# Nanobody variants against malonate decarboxylase acyl carrier protein

The starting design is a 126-residue nanobody modelled along a strand of its target, the malonate decarboxylase acyl carrier protein from Pseudomonadota. Every structure and binding effect described here is computed, not measured.

Target: MEILEFEFKAGAPATQRCLVGCVGSGDLEVLMEPNVDGVLSVQVTTSVDGSEARWQNLFERMFAESLYPAMKLEINDFGATPGVVRLRIEQGLEEMGHA

Starting design: EVQLVESGGGLVQPGGSLRLSCAASGRTFDVAAYAWYRQAPGKGRELVAGIFRSGNTVYADSVKGRFTISRDNAKNTLYLQMNSLRPEDTAVYYCVASTQGVISLSPHGDKLFEYWGQGTLVTVSS

The two are predicted to dock like this:
Amino acid sequence: MEILEFEFKAGAPATQRCLVGCVGSGDLEVLMEPNVDGVLSVQVTTSVDGSEARWQNLFERMFAESLYPAMKLEINDFGATPGVVRLRIEQGLEEMGHA
Amino acid sequence: EVQLVESGGGLVQPGGSLRLSCAASGRTFDVAAYAWYRQAPGKGRELVAGIFRSGNTVYADSVKGRFTISRDNAKNTLYLQMNSLRPEDTAVYYCVASTQGVISLSPHGDKLFEYWGQGTLVTVSS
Repeated sequence: MEILEFEFKAGAPATQRCLVGCVGSGDLEVLMEPNVDGVLSVQVTTSVDGSEARWQNLFERMFAESLYPAMKLEINDFGATPGVVRLRIEQGLEEMGHA
Repeated sequence: EVQLVESGGGLVQPGGSLRLSCAASGRTFDVAAYAWYRQAPGKGRELVAGIFRSGNTVYADSVKGRFTISRDNAKNTLYLQMNSLRPEDTAVYYCVASTQGVISLSPHGDKLFEYWGQGTLVTVSS
């Protein structure tokens, strides 16, 4: 398992906590919670070695050009594709009342 | 572009302390993350500690509780306070910077950093 830490600029803090996804091959688990530090912080624990660039590219496309709520994402990844990662994060935002 | 100059390396006995400094200059506003890497003889580069623009920090397990990374924004200076030094801490220590807000604890994380200092040698020996 490898651990990656990311930080992005964010908007107003999220208002509630949620957990999305599942522990299974090709999927991921994402815990999403408000971040009082005013940033979007992401911790990825992944079973896929050498994946830093793929995570960086994905999160740059998602978070650098759109202002997301300030939140802490804790991701436990089991080989999810970028599309699955995006789907789970957007699912969590919808459940928290952010579209 | 960003220039990084390390200082503070030297010879120290086991159990001792040392403080490394890194003076940053140039387009430092663009920097999203700073870190210290080290390379022991015959080994690959490894992350020691990193700090995001927000002040949030990341540490390798081997140095947690002994080393502290910090930053003085007014002086554009990065510090690494190293306490309880051990012979296995002997290495060349590099100050590094990236315009991307990412720090990796994996063996490949060094590739995430665009800007590297020349390094300062720390020797921990009796």

Numbering runs sequentially along each chain, without an antibody scheme. In the binder's CDR3, G101, I103 and L105 pair backbone to backbone with target E7, E5 and I3. Binder V102 lies between target F6 on the strand and Q56 on a helix, while binder Q100, S104, S106 and L112 reach the helix at Q56 or E52. From CDR2, F52 and V58 rest on the target strand, and S54 and N56 hydrogen-bond to target E7. This design is the first running best.

1. For V102F, the model expects binding to rise. Valine touches target F6 and Q56; phenylalanine keeps both and also reaches L4 and E52. The larger ring probably fills the space between strand and helix better, although binder Q100 loses its packing against target Q56. The edit is carried forward.

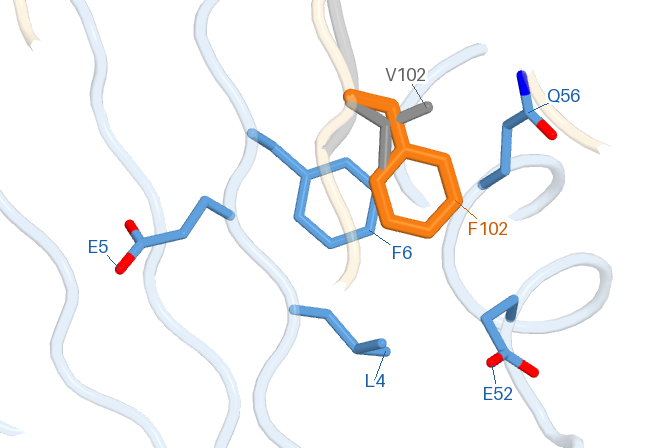
V102F, with the old side chain gray, the new one orange, and target L4, E5, F6, E52 and Q56 blue. Here and below, any dashes link polar atoms that lie close in one sampled model; a bond that most other predictions lack is treated as absent in the text.

2. Think of G109R as a large predicted downgrade to binding. Glycine in this CDR3 position only grazes target E52, and with arginine the binder cannot be placed reliably. Despite the attractive charge, the loop may need glycine's small size or backbone freedom. Binder G109 stays.

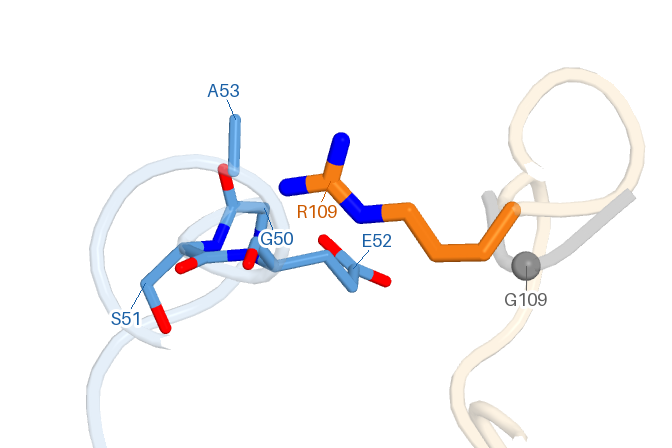
G109R laid onto the earlier pose, with target G50, S51, E52 and A53.

3. Q100R+L105K, compared with the running best, is predicted to roughly preserve affinity for the target. Arginine trades a hydrogen bond to target Q56 for packing there and a salt bridge with E60. Lysine keeps the backbone bond to target I3 but loses leucine's packing. Gain and loss may cancel, and neither edit is kept.

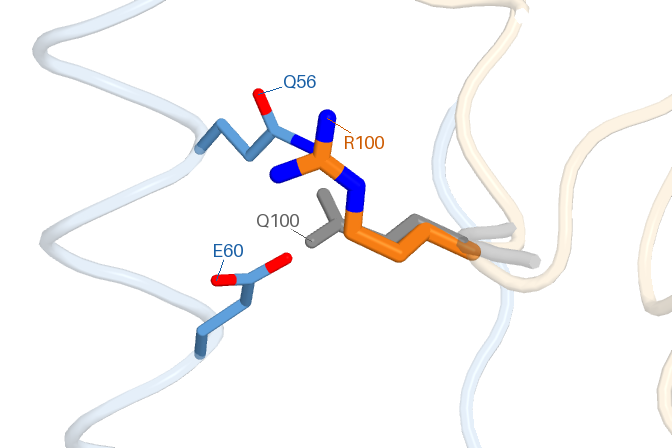
Q100R with target Q56 and E60.

4. For S104L, the model expects binding to fall sharply. In the running best, serine only brushes target I3, L4 and E52, and the variant has no dependable pose. Light contact need not mean spare room: leucine may be too bulky here. Serine stays.

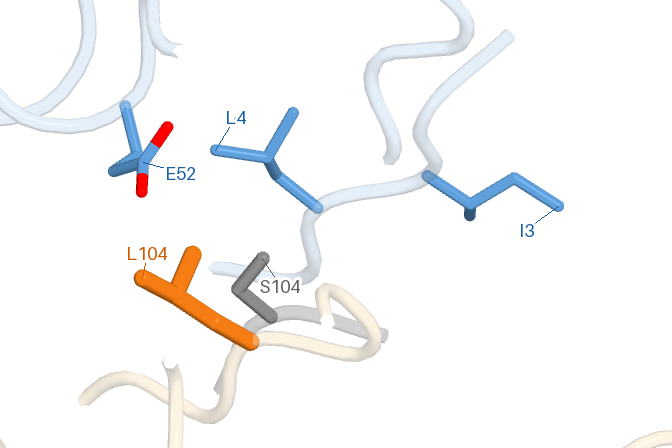
S104L with target I3, L4 and E52.

5. Think of F102W as a major downgrade to modelled binding. Phenylalanine fits among target L4, F6, E52 and Q56, whereas tryptophan leaves the complex uncertain. Since valine also does worse, the space seems to suit one ring but not two. Phenylalanine is retained.

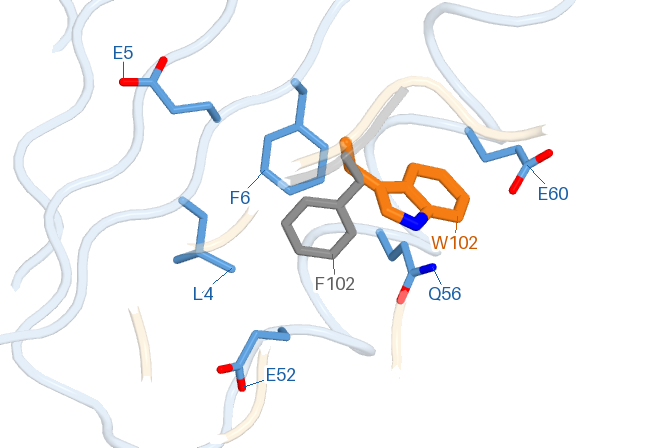
F102W with target L4, E5, F6, E52, Q56 and E60.

6. Q100Y+I103K is predicted to reduce affinity greatly against the running best. Glutamine hydrogen-bonds to target Q56 and isoleucine pairs with the backbone of target E5; the new contacts are unresolved. Losing a strand-favoring isoleucine could unsettle the pairing, but either edit may be responsible. Both are dropped.

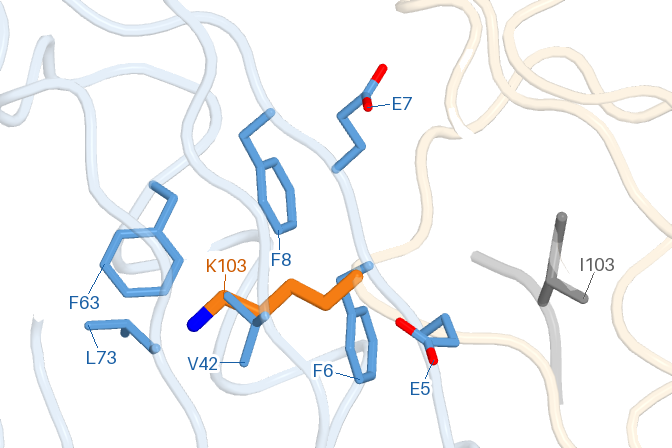
I103K laid onto the earlier pose, with target residues including E5, F6, E7 and F8.

7. For Q100R+L112Y, the model expects binding to rise substantially. Arginine keeps a hydrogen bond to target Q56. Leucine at binder position 112 by now only skims Q56, whereas tyrosine lies against target E52 and hydrogen-bonds to the backbone of A53. This firmer hold near the helix is a plausible cause, though neither edit is tested alone. Both are carried forward.

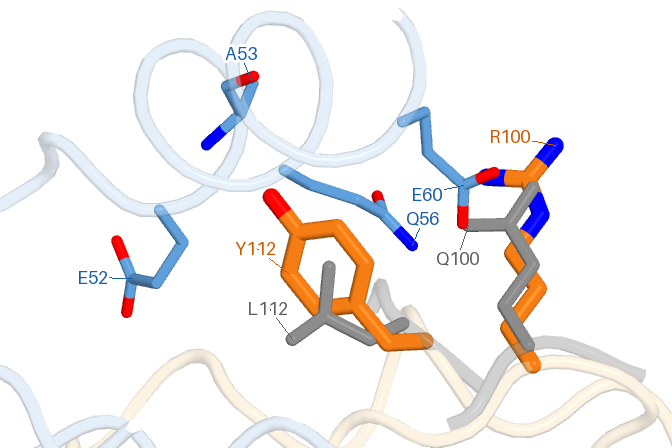
Q100R+L112Y with target E52, A53, Q56 and E60.

8. Think of F52I+R100G as a steep downgrade to predicted binding. The pair removes a ring lying across target E5, F6 and E7 and a side chain bonded to target Q56. No trustworthy pose remains to show which loss matters more, and the running best stands.

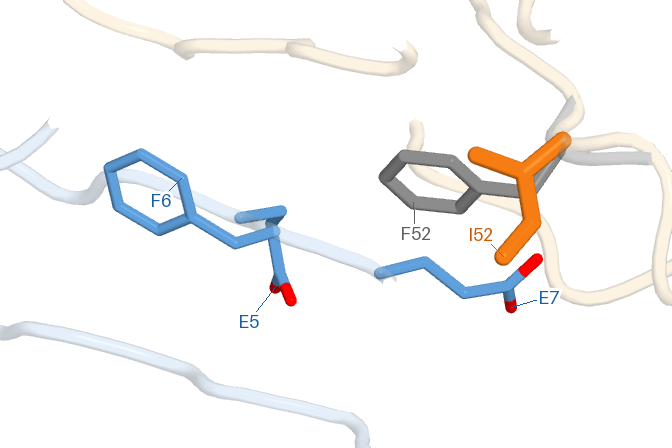
F52I laid onto the earlier pose, with target E5, F6 and E7.

9. F52K, compared with the running best, is predicted to reduce affinity severely. Lysine might seem suited to target E5 and E7, yet the model finds no convincing placement. The ring's broad, flat contact with the strand probably matters more here than charge. Binder F52 stays.

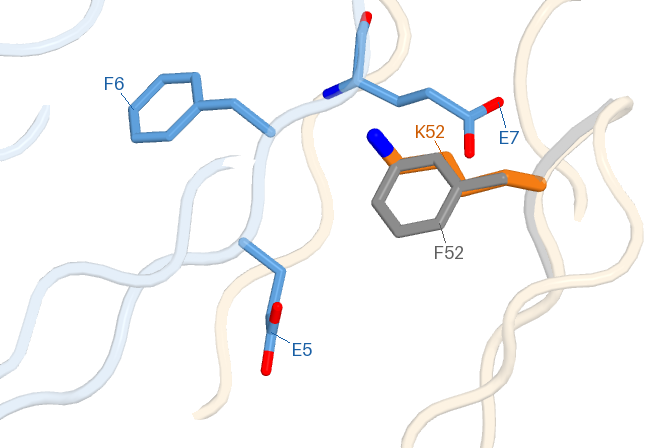
F52K laid onto the earlier pose, with target E5, F6 and E7.

10. For G101E+F102L, the model expects binding to fall a long way. The pose shifts: glutamate meets target F8 and forms a salt bridge with K9, while leucine moves toward target F59, E60 and F63. The original backbone pairings are lost, and binder L105 pairs with target E5 instead of I3. New contacts apparently cannot repay a slipped strand register, and neither edit is kept.

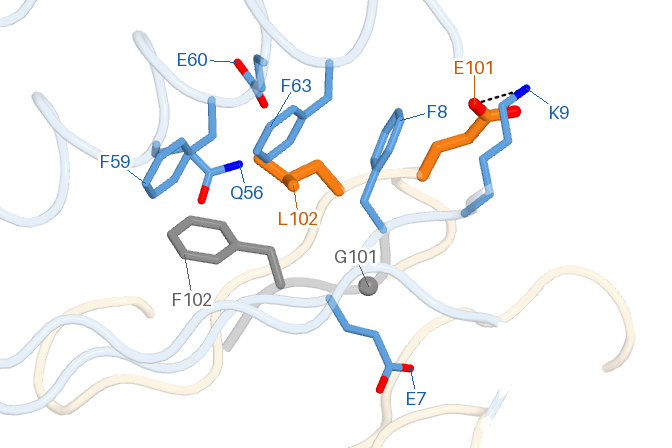
G101E+F102L, with the old binder laid onto the new pose and target E7, F8, K9, Q56, F59, E60 and F63.

11. Think of F52Y+Y112H as a large computed downgrade to binding. One edit adds a hydroxyl to the ring on the target strand; the other shortens the side chain reaching target E52 and A53. With the pose uncertain, contacts cannot explain the result. Both edits are set aside.

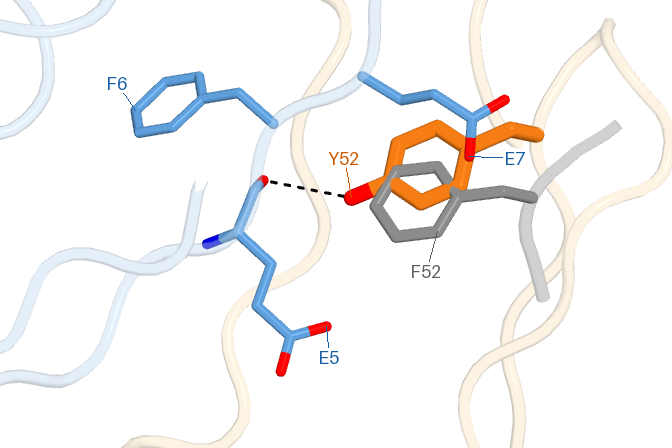
F52Y with target E5, F6 and E7.

12. L105M+S106H is predicted to leave affinity far below that of the running best. Leucine rests on target I3, while serine touches target E2 and hydrogen-bonds to E52. The variant cannot be positioned with confidence; histidine may crowd the site, though methionine could contribute. Neither is kept.

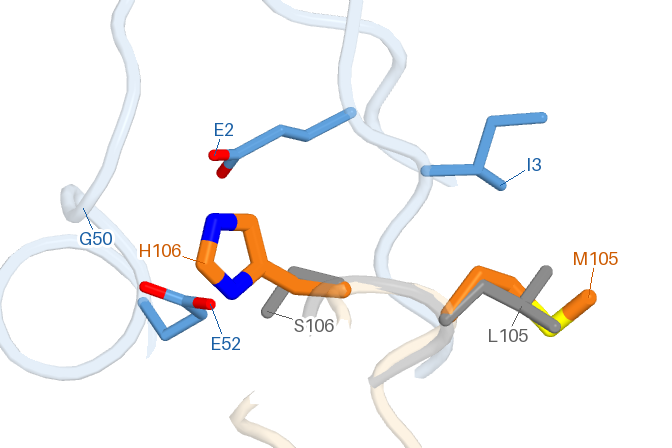
L105M+S106H with target E2, I3, G50 and E52.

13. For F52I+L105F, the model expects binding to drop steeply. The ring over target E5, F6 and E7 is removed, and a larger residue replaces the leucine on target I3. No reliable pose emerges, which fits a need for binder F52 without isolating it. The running best is unchanged.

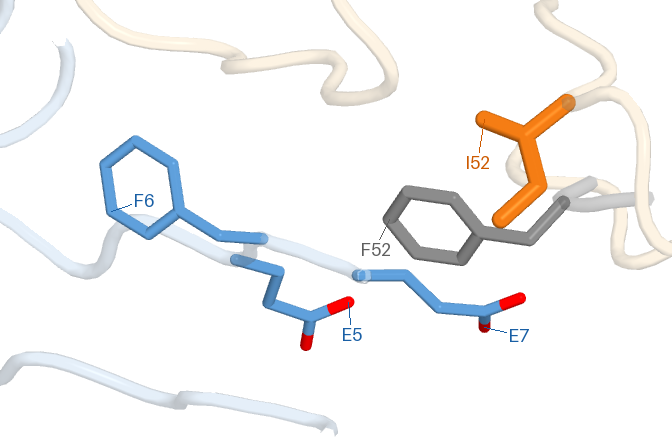
F52I with target E5, F6 and E7.

14. Think of N56R+Y112N as a predicted upgrade to binding. Where binder N56 hydrogen-bonds to target E7, arginine forms salt bridges with E5 and E7, bonds to the F6 backbone and touches S41. Binder N112 exchanges tyrosine's contacts for a hydrogen bond to target Q56, and binder S54 gains contact with target V39. A long, positive side chain between two glutamates may explain the gain, but the edits are not separated. Both are carried forward.

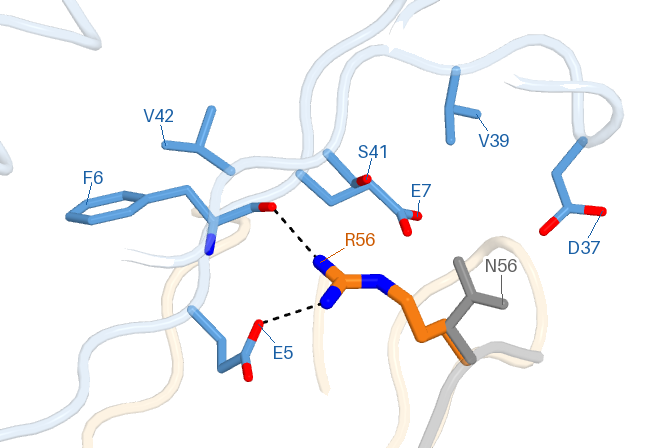
N56R with target E5, F6, E7, D37, V39, S41 and V42.

15. R56T+I103F, compared with the running best, is predicted to reduce affinity markedly. Threonine cannot reproduce the salt bridges to target E5 and E7, and phenylalanine adds bulk where the binder's backbone pairs with E5. Either could account for the poorly defined complex, and both are discarded.

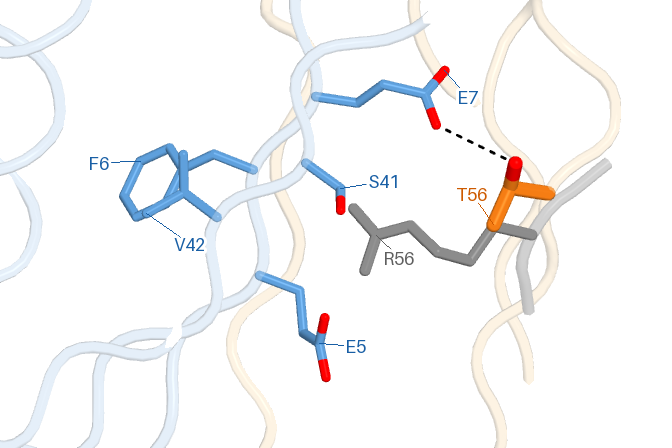
R56T with target E5, F6, E7, S41 and V42.

16. For G101F+F102Y, the model expects binding to fall heavily. Binder F101 keeps the backbone bond to target E7 and adds packing against F8 and E60, while binder Y102 retains its predecessor's partners. Elsewhere, binder S54 loses its packing on target V39, and binder N112 its bond to target Q56. These modest changes do not explain so large a fall. Neither edit is kept.

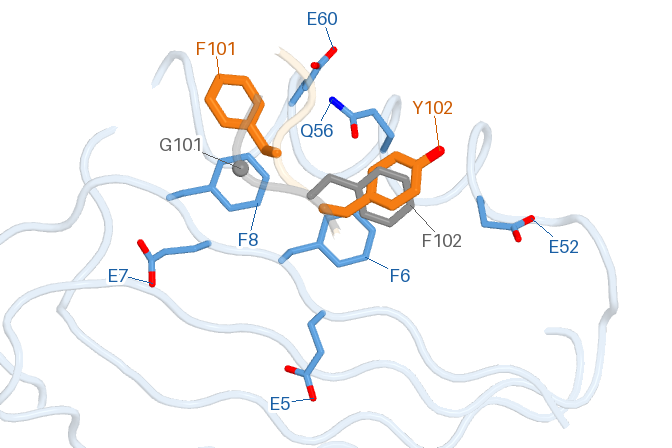
G101F+F102Y with target E5, F6, E7, F8, E52, Q56 and E60.

17. Think of F52L+N112Y as a severe downgrade to expected binding. The edits replace the ring on the target strand and the asparagine bonded to target Q56, leaving no credible pose. Since an earlier running best carries Y112, suspicion falls mainly on F52L. Both are dropped.

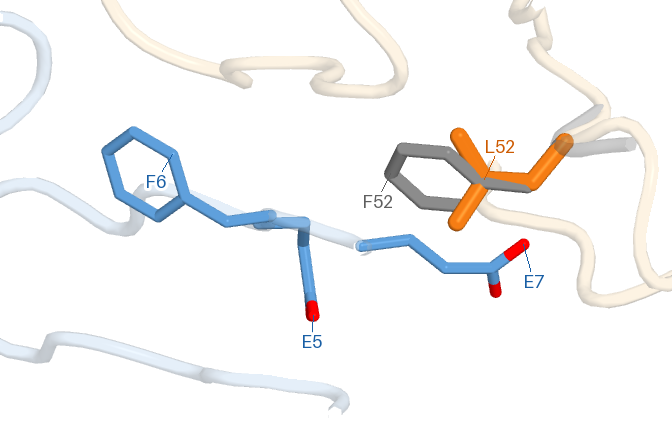
F52L laid onto the earlier pose, with target E5, F6 and E7.

The overall best is variant 14, which differs from the start by N56R+Q100R+V102F+L112N. It is predicted to bind far better than the start, with a confidently modelled interface.

Final design: EVQLVESGGGLVQPGGSLRLSCAASGRTFDVAAYAWYRQAPGKGRELVAGIFRSGRTVYADSVKGRFTISRDNAKNTLYLQMNSLRPEDTAVYYCVASTRGFISLSPHGDKNFEYWGQGTLVTVSS

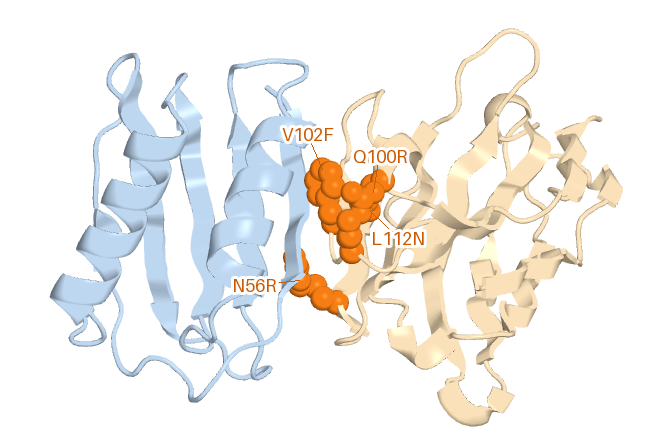
The final complex, with the target pale blue, the binder pale orange, and side chains that differ from the start as orange spheres.

The predictions favor a binder whose positions 101, 103 and 105 pair in register with target E7, E5 and I3, here using glycine, isoleucine and leucine. They favor phenylalanine at binder position 102, between strand and helix, and at 52, across the strand. Arginine at binder position 56 appears to suit target E5 and E7. Toward the helix, the best design sets R100 against target E60 and a hydrogen-bonding side chain at 112, although support for 56, 100 and 112 comes only from paired edits.

They also favor keeping binder S104 and G109 small, and less certainly G101 and S106. They disfavor tryptophan at 102, every tested variant that replaces F52, and a shifted strand pairing. Although this face of the target is acidic, positive charge seems useful only where it reaches a partner without sacrificing packing or loop shape.